The target was a bacterial anti-sigma factor.

Target sequence: MVQQNSEEIRLRLPAMHEYGSIARVAAASLAIRLEFSFREVEDLRLAVDEAMIALLGREPAGGHLTARYRLLAGALGFEAVVDFEDGRRAPSEESAERFALLVDGLVDEYEVEAGSNRISLMKTHRTD

Starting minibinder sequence: MITIVIDIDKEKKLLTVSLLDADDNVLGSKTAPLDEAIPVSAPNTENNRRYTVVLRLNDDDDDDDDLAEFFEITPEPAEQ

Predicted starting complex, target first:
Amino acid sequence: MVQQNSEEIRLRLPAMHEYGSIARVAAASLAIRLEFSFREVEDLRLAVDEAMIALLGREPAGGHLTARYRLLAGALGFEAVVDFEDGRRAPSEESAERFALLVDGLVDEYEVEAGSNRISLMKTHRTD
Amino acid sequence: MITIVIDIDKEKKLLTVSLLDADDNVLGSKTAPLDEAIPVSAPNTENNRRYTVVLRLNDDDDDDDDLAEFFEITPEPAEQ
């Protein structure tokens, strides 16, 4: 199968609030490699940071978060999935609504649903 | 595909960064103190790419700062 022009990079982190910034900085590194503008990188960083806040919250828990980055022609896709050891579900309905409000306008597409343990988004890079 | 696993041991103040292939085989791994830059590079023969990851965690004691000071991920064609 050779018609795909994408590469996937996964990042596996402890599911703890203090480690959420690792996912954001990784997103920035990949976006810079894809030649995103400064503003596009800034918008993406904010959106990923909000996704991590929504999924991880402030309550400590065991478990892992997996961030998936898809490097596409002219775009970067991001998906985060959390798996808490105590069976907690995220985001809360309030956190999901907050995420959508803050991220609308920062990225081209996003998906968020309360209790799904998942958030995804995509930022398109403008090459003109 | 590459998986980057971040493992932090707060008691020993150690950071481990591991690169795994799609089958979770370890391609490379390094452990270093939390406040040092940790580079890991390994080829992945499944896609004929080499991945270089450099991570440095913030060594400031300001609790409002990002934990990751520097994180760079460089996929590139495997070299001869």

Every structure and every effect on binding described here was computed, not measured.

## Variant 1: I4->H

Binder I4, in the first strand, formed backbone hydrogen bonds with target R10 and R12 and rested against target L11. With I4->H, the design ranked far worse than the start. Histidine kept these contacts and added a hydrogen bond to the target R10 backbone, but neighboring binder residues lost packing against target I9 and L11, and binder R49 lost its salt bridge to target E7. A polar ring probably fitted poorly among these aliphatic side chains.

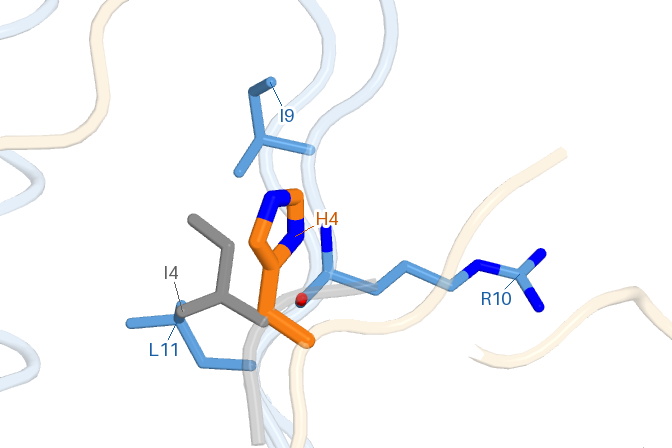
I4->H near target I9, R10 and L11, with the old side chain gray, the new one orange and target residues blue. Each close-up shows one of several predicted models, with close polar atoms joined by dashes; only those that persist from model to model count as bonds in the text.

## Variant 2: L67->P

L67->P changed a binder loop residue that lay against target Y19 and made a backbone hydrogen bond to target S21. Predicted binding was essentially unchanged, so the start remained the running best. Proline touched target E18 instead, while binder D66 gained a hydrogen bond to target S21, perhaps compensating.

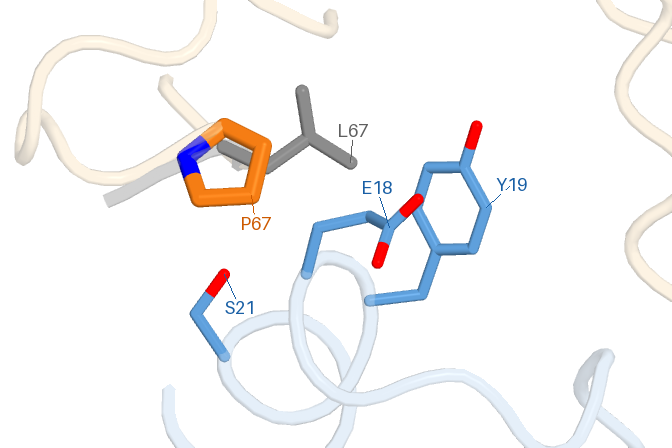
L67->P beside target E18, Y19 and S21.

## Variant 3: I2->E, I8->V, E72->H

Binder I2 paired with the backbone of target E8 and R10 and touched target I9. Binder I8 met target Y19, and binder E72 grazed target S29. Together, I2->E, I8->V and E72->H were predicted to impair binding severely.

The new V8 and H72 kept the old contacts, but E2 lost the pairing, the binder shifted, and its I4 no longer bonded to target R12. A charge beside hydrophobic target I9 may have loosened the strand, though this mutation was not tested alone.

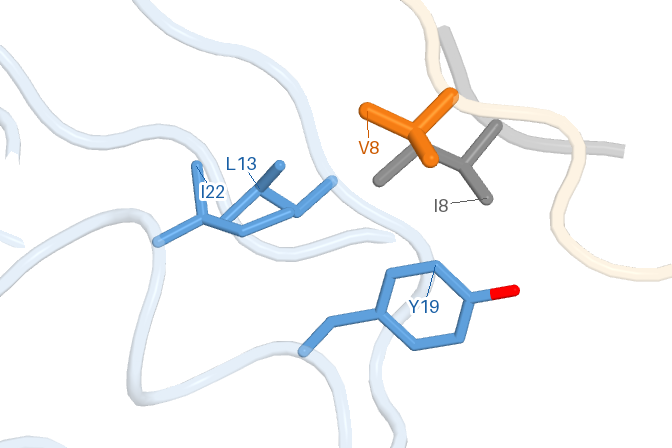
I8->V near target L13, Y19 and I22, with the old binder laid onto the new pose.

## Variant 4: I6->V, A68->V, E69->Q

Binder I6 paired with the target R12 backbone and touched target L11 and L13. In the binder's sixth strand, A68 contacted target I22 and V25 and made a backbone hydrogen bond to target S21, while E69 had no lasting partner. Combining I6->V, A68->V and E69->Q was predicted to improve binding, and this became the running best.

Binder V6 retained target R12 and L13, and V68 retained target I22 and V25 without the hydrogen bond. Binder Q69 stayed off the interface. The larger V68 may have filled the helix surface better, but no single mutation could be credited.

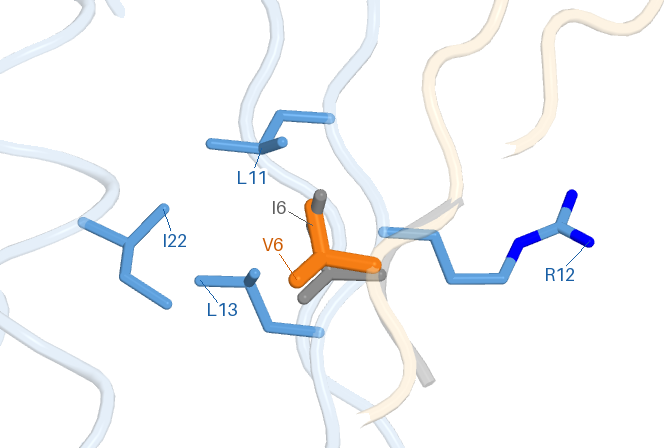
I6->V among target L11, R12, L13 and I22.

## Variant 5: I2->L, E46->D, P75->F

This variant combined I2->L in the paired strand, E46->D in a loop without target contacts, and P75->F, where proline only brushed target E7, I9 and R33. It came out behind the running best. Binder L2 kept its backbone pairing with target R10 but lost target E8 and I9. Binder F75 reached target L71, and D46 remained unengaged. Poorer strand pairing plausibly outweighed the new contact.

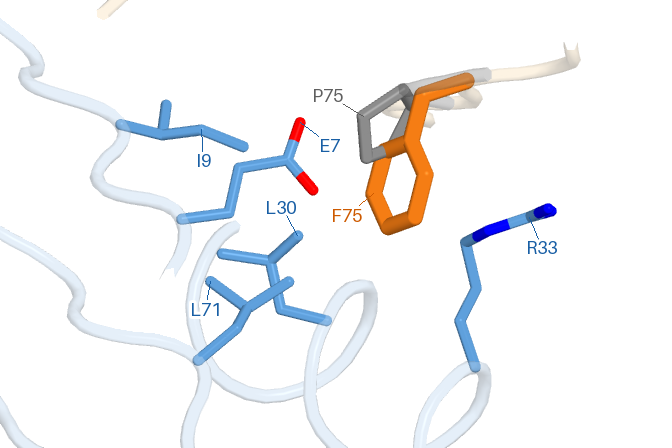
P75->F with target E7, I9, L30, R33 and L71.

## Variant 6: L67->R

In the running best, binder L67 touched target Y19 and I22. L67->R ranked about the same and was not retained. Arginine lay against target E18 without forming a salt bridge, suggesting that this loop position could change partners at little cost.

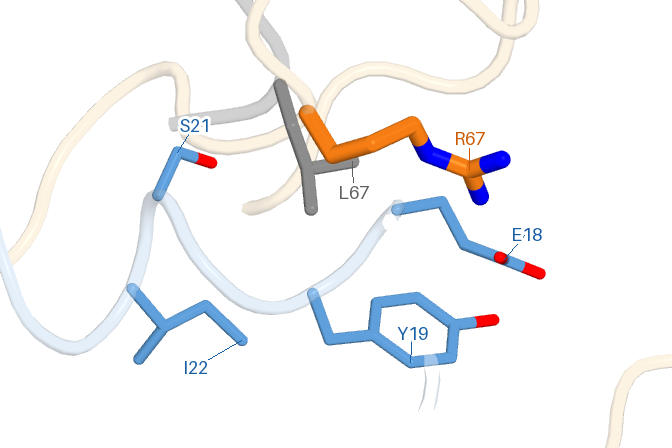
L67->R near target E18, Y19, S21 and I22.

## Variant 7: T3->E

Binder T3, in the first strand, leaned against target R10. T3->E left predicted binding about level, and the running best stood. Glutamate made the same contact, with no salt bridge despite the opposite charges.

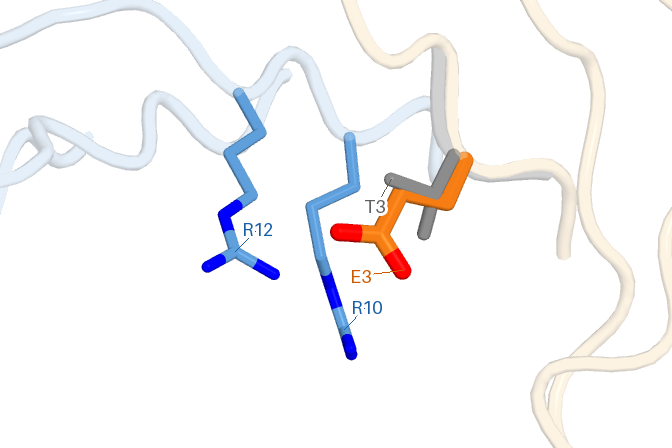
T3->E alongside target R10 and R12.

## Variant 8: L67->Q

L67->Q replaced the binder leucine lying against target Y19 and I22. The variant came out roughly even in the prediction and was set aside. Glutamine contacted target E18 and Y19 and made a backbone hydrogen bond to target S21, while binder D66 formed a salt bridge with target R24. These gains may have offset the loss of target I22.

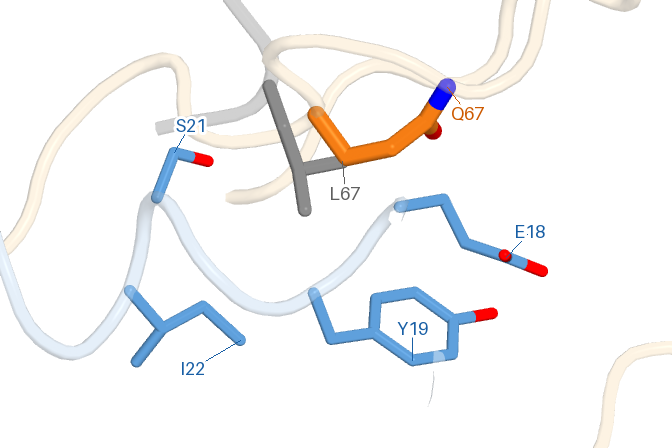
L67->Q with target E18, Y19, S21 and I22.

## Variant 9: V6->T

Binder V6 paired with the target R12 backbone and touched target L13. After V6->T, the design was predicted to bind worse than the running best. Threonine added a hydrogen bond to the target R12 backbone but lost target L13. Since valine and threonine are similar in shape, hydrophobic character probably mattered more than the added bond.

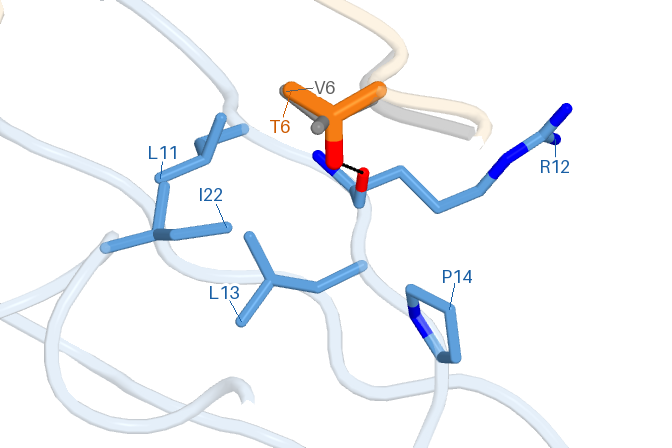
V6->T among target L11, R12, L13, P14 and I22.

## Variant 10: P43->I, D61->I, L67->I

Binder P43, in the fourth strand, and D61, in a loop, had no persistent target contacts, whereas L67 met target Y19 and I22. With P43->I, D61->I and L67->I, the design ranked better and became the running best.

Binder I67 kept leucine's partners, I61 reached target Y19, and I43 stayed clear of the target. Binder D64 also gained a salt bridge to target R58. More hydrophobic cover around target Y19 may have helped, although the mutations were not separated.

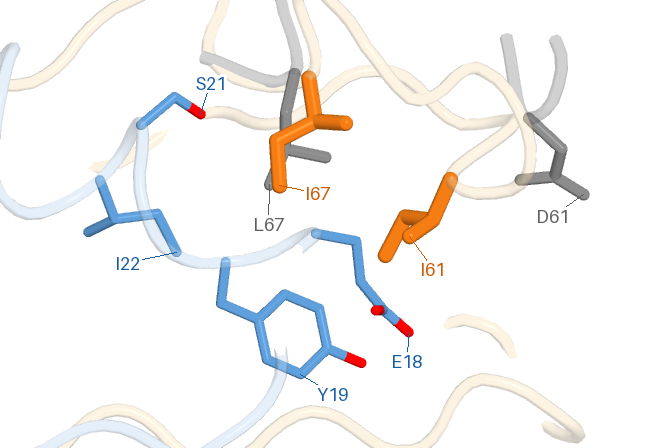
L67->I and D61->I near target E18, Y19, S21 and I22.

## Variant 11: V6->I, L57->M, I73->V

Binder V6 touched target L13, and L57, in the fifth strand, touched target I22. Binder I73 met target A26 and L30 and made a backbone hydrogen bond to target S29. The combination of V6->I, L57->M and I73->V ranked worse than the running best.

Binder I6 added target L11, and M57 added target Y19. Binder V73 touched target I9 and L30 but lost A26 and S29, and binder I61, I67 and V68 also shed helix contacts. A poorer fit along the target helix was a plausible cause.

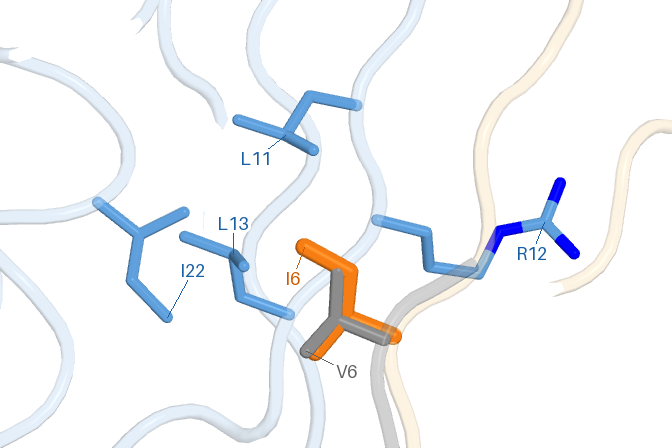
V6->I beside target L11, R12, L13 and I22.

## Variant 12: F71->L

Binder F71, in the sixth strand, spanned target L11, I22, V25 and A26. F71->L made little difference to predicted binding and was not carried forward. Leucine lost target L11 but preserved the helix contacts, suggesting that an aromatic ring was dispensable here.

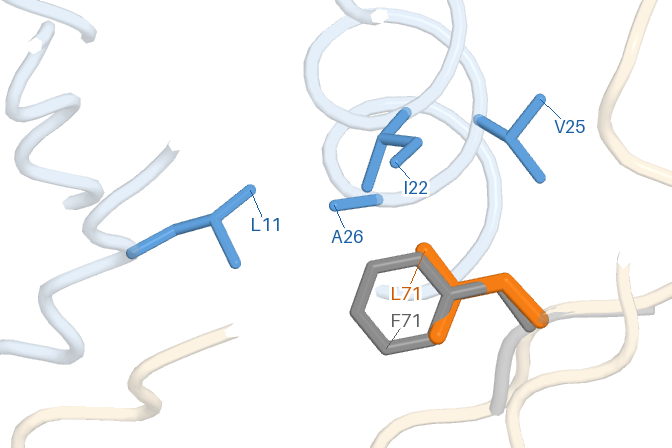
F71->L with target L11, I22, V25 and A26.

## Variant 13: T74->I

T74->I altered a binder residue in the sixth strand that touched target R33. It ranked level with the running best, which stayed in place. Isoleucine made the same contact, so the threonine hydroxyl apparently contributed little.

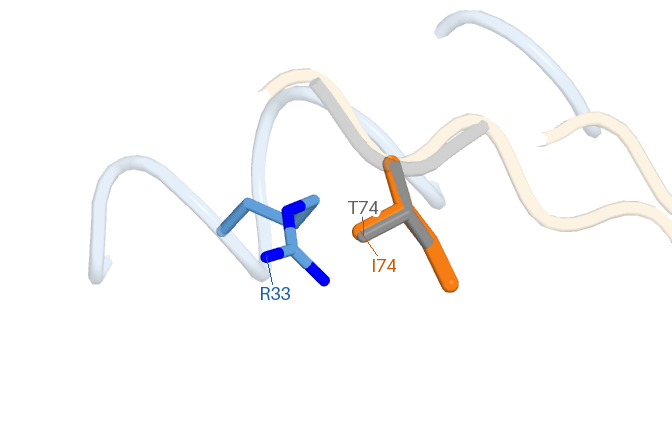
T74->I next to target R33.

## Variant 14: K10->R, Y51->F, I67->V

Binder K10, in a loop, formed a salt bridge with target E18. Binder Y51, in the fifth strand, hydrogen-bonded to target E7, and binder I67 met target Y19 and I22. K10->R, Y51->F and I67->V were jointly predicted to impair binding relative to the running best.

Arginine preserved the salt bridge. Phenylalanine, lacking the hydroxyl, exchanged target E7 for I9, and valine touched only target E18. Binder I2 also lost target E8 and I9. Any of these losses could have contributed.

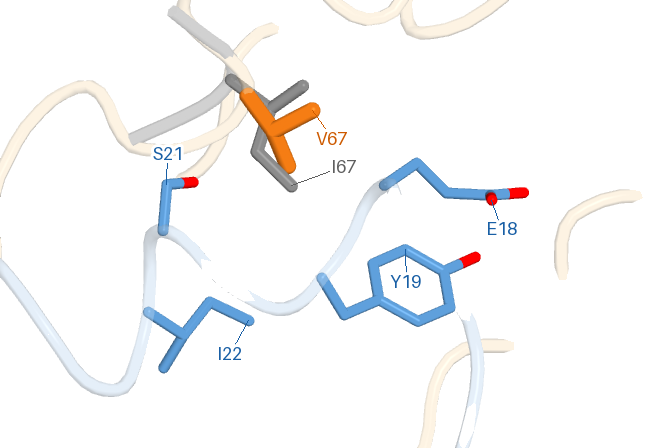
I67->V near target E18, Y19, S21 and I22.

## Variant 15: V6->Y, I61->K, D66->Q

Binder V6 engaged target R12 and L13, I61 touched target Y19, and D66 skimmed target R24. The variant carrying V6->Y, I61->K and D66->Q came out far behind the running best. Tyrosine reached target L11, L13 and I22 but lost the backbone pairing with target R12, while K61 and Q66 found no stable partners. The bulky ring may have pried the strands apart, though its effect was not isolated.

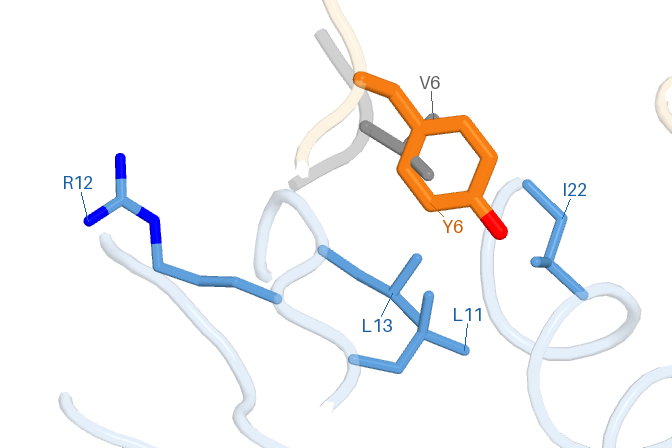
V6->Y among target L11, R12, L13 and I22.

## Variant 16: L15->V

Binder L15, in the second strand, made no consistent contact with the target. L15->V was predicted to bind better and became the running best. Valine also stayed off the interface, and binder I61 lost its contact with target Y19. The contacts did not explain the gain.

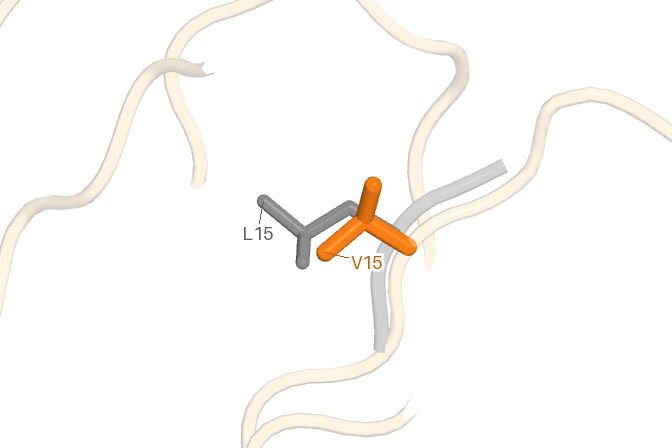
L15->V, with no target residue close enough to be drawn.

## Variant 17: K10->I, R49->G, Y51->F

Binder K10 formed a salt bridge with target E18 and touched target Y19. Binder R49 and Y51 held target E7 through a salt bridge and a hydrogen bond, respectively. With K10->I, R49->G and Y51->F, the design ranked far worse than the running best. The binder could not be placed reliably, so its new contacts were unknown. Removing the partners of both target glutamates may have been responsible, and glycine could also have destabilized the fifth strand.

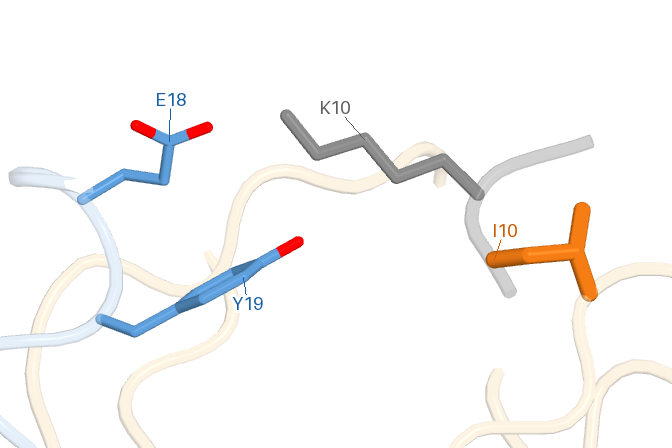
K10->I near target E18 and Y19, with the variant laid onto the earlier design's pose.

## Variant 18: I8->M

Binder I8, in the first strand, rested against target Y19. I8->M came out behind the running best in the prediction. Methionine still touched target Y19, but binder K10 no longer did. The flexible, unbranched side chain perhaps supported this patch less well.

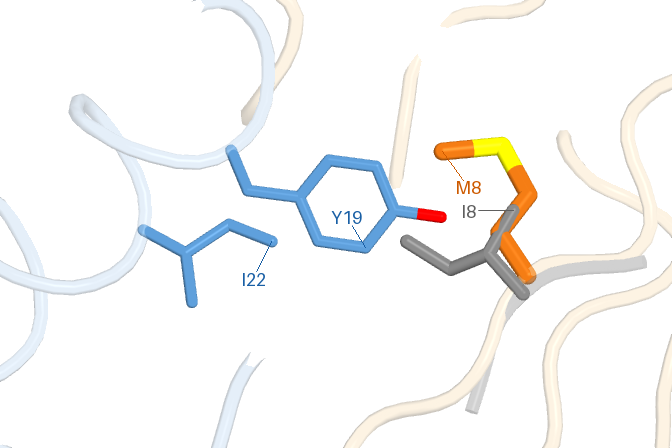
I8->M beside target Y19 and I22.

## Variant 19: V6->W, T74->Q, P75->Y

Binder V6 contacted target R12 and L13. Binder T74 only grazed target R33, which binder P75 held through packing and a backbone hydrogen bond. V6->W, T74->Q and P75->Y together were predicted to bind far worse than the running best.

All kept their contacts, with W6 adding target I22 and Y75 adding target L71. However, binder K10, L57 and I73 lost packing against target Y19, I22 and A26, respectively. Tryptophan may have crowded the binder away from the helix, although the other mutations could have contributed.

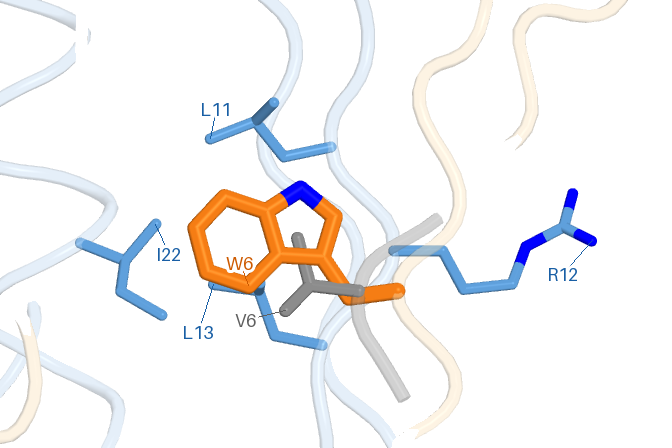
V6->W with target L11, R12, L13 and I22.

## Final design

The best design overall was variant 16, carrying I6->V, L15->V, P43->I, D61->I, L67->I, A68->V and E69->Q. It ranked far better than the start, and its interface was predicted with confidence.

Final sequence: MITIVVDIDKEKKLVTVSLLDADDNVLGSKTAPLDEAIPVSAINTENNRRYTVVLRLNDDIDDDDDIVQFFEITPEPAEQ

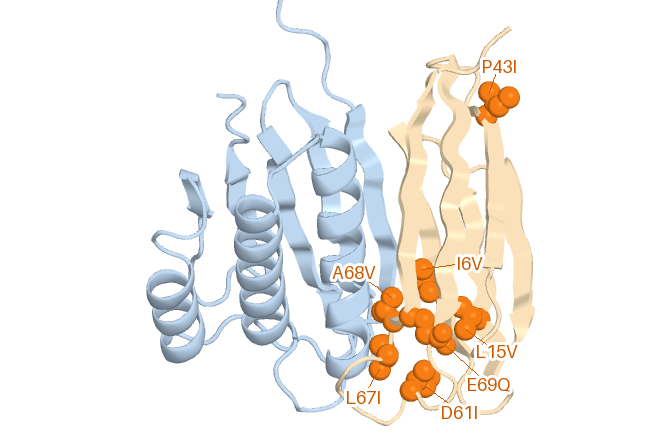
The final complex, with the target pale blue, the binder pale orange and side chains that differ from the start as orange spheres.

## What the predictions favored

The predictions favored a binder strand paired through positions 2, 4 and 6 with the backbone of target E8, R10 and R12. Beta-branched hydrophobic side chains suited it: binder I2, I4, V6 and I8 covered target I9, L11, L13 and Y19. Variants with polar residues at 2, 4 or 6, large aromatics at 6, leucine at 2 or methionine at 8 ranked worse, though several carried other mutations.

Against the target helix, the favored design placed hydrophobic L57, I67, V68, F71 and I73 over target Y19, I22, V25, A26 and L30, with binder P75 at target R33. It also kept binder K10 opposite target E18, and binder R49 and Y51 opposite target E7. Removing those polar partners together was strongly disfavored.

Binder positions 3, 67, 71 and 74 tolerated the single mutations tried. Elsewhere, extra contacts did not improve predicted binding when strand pairing or the surrounding hydrophobic packing deteriorated.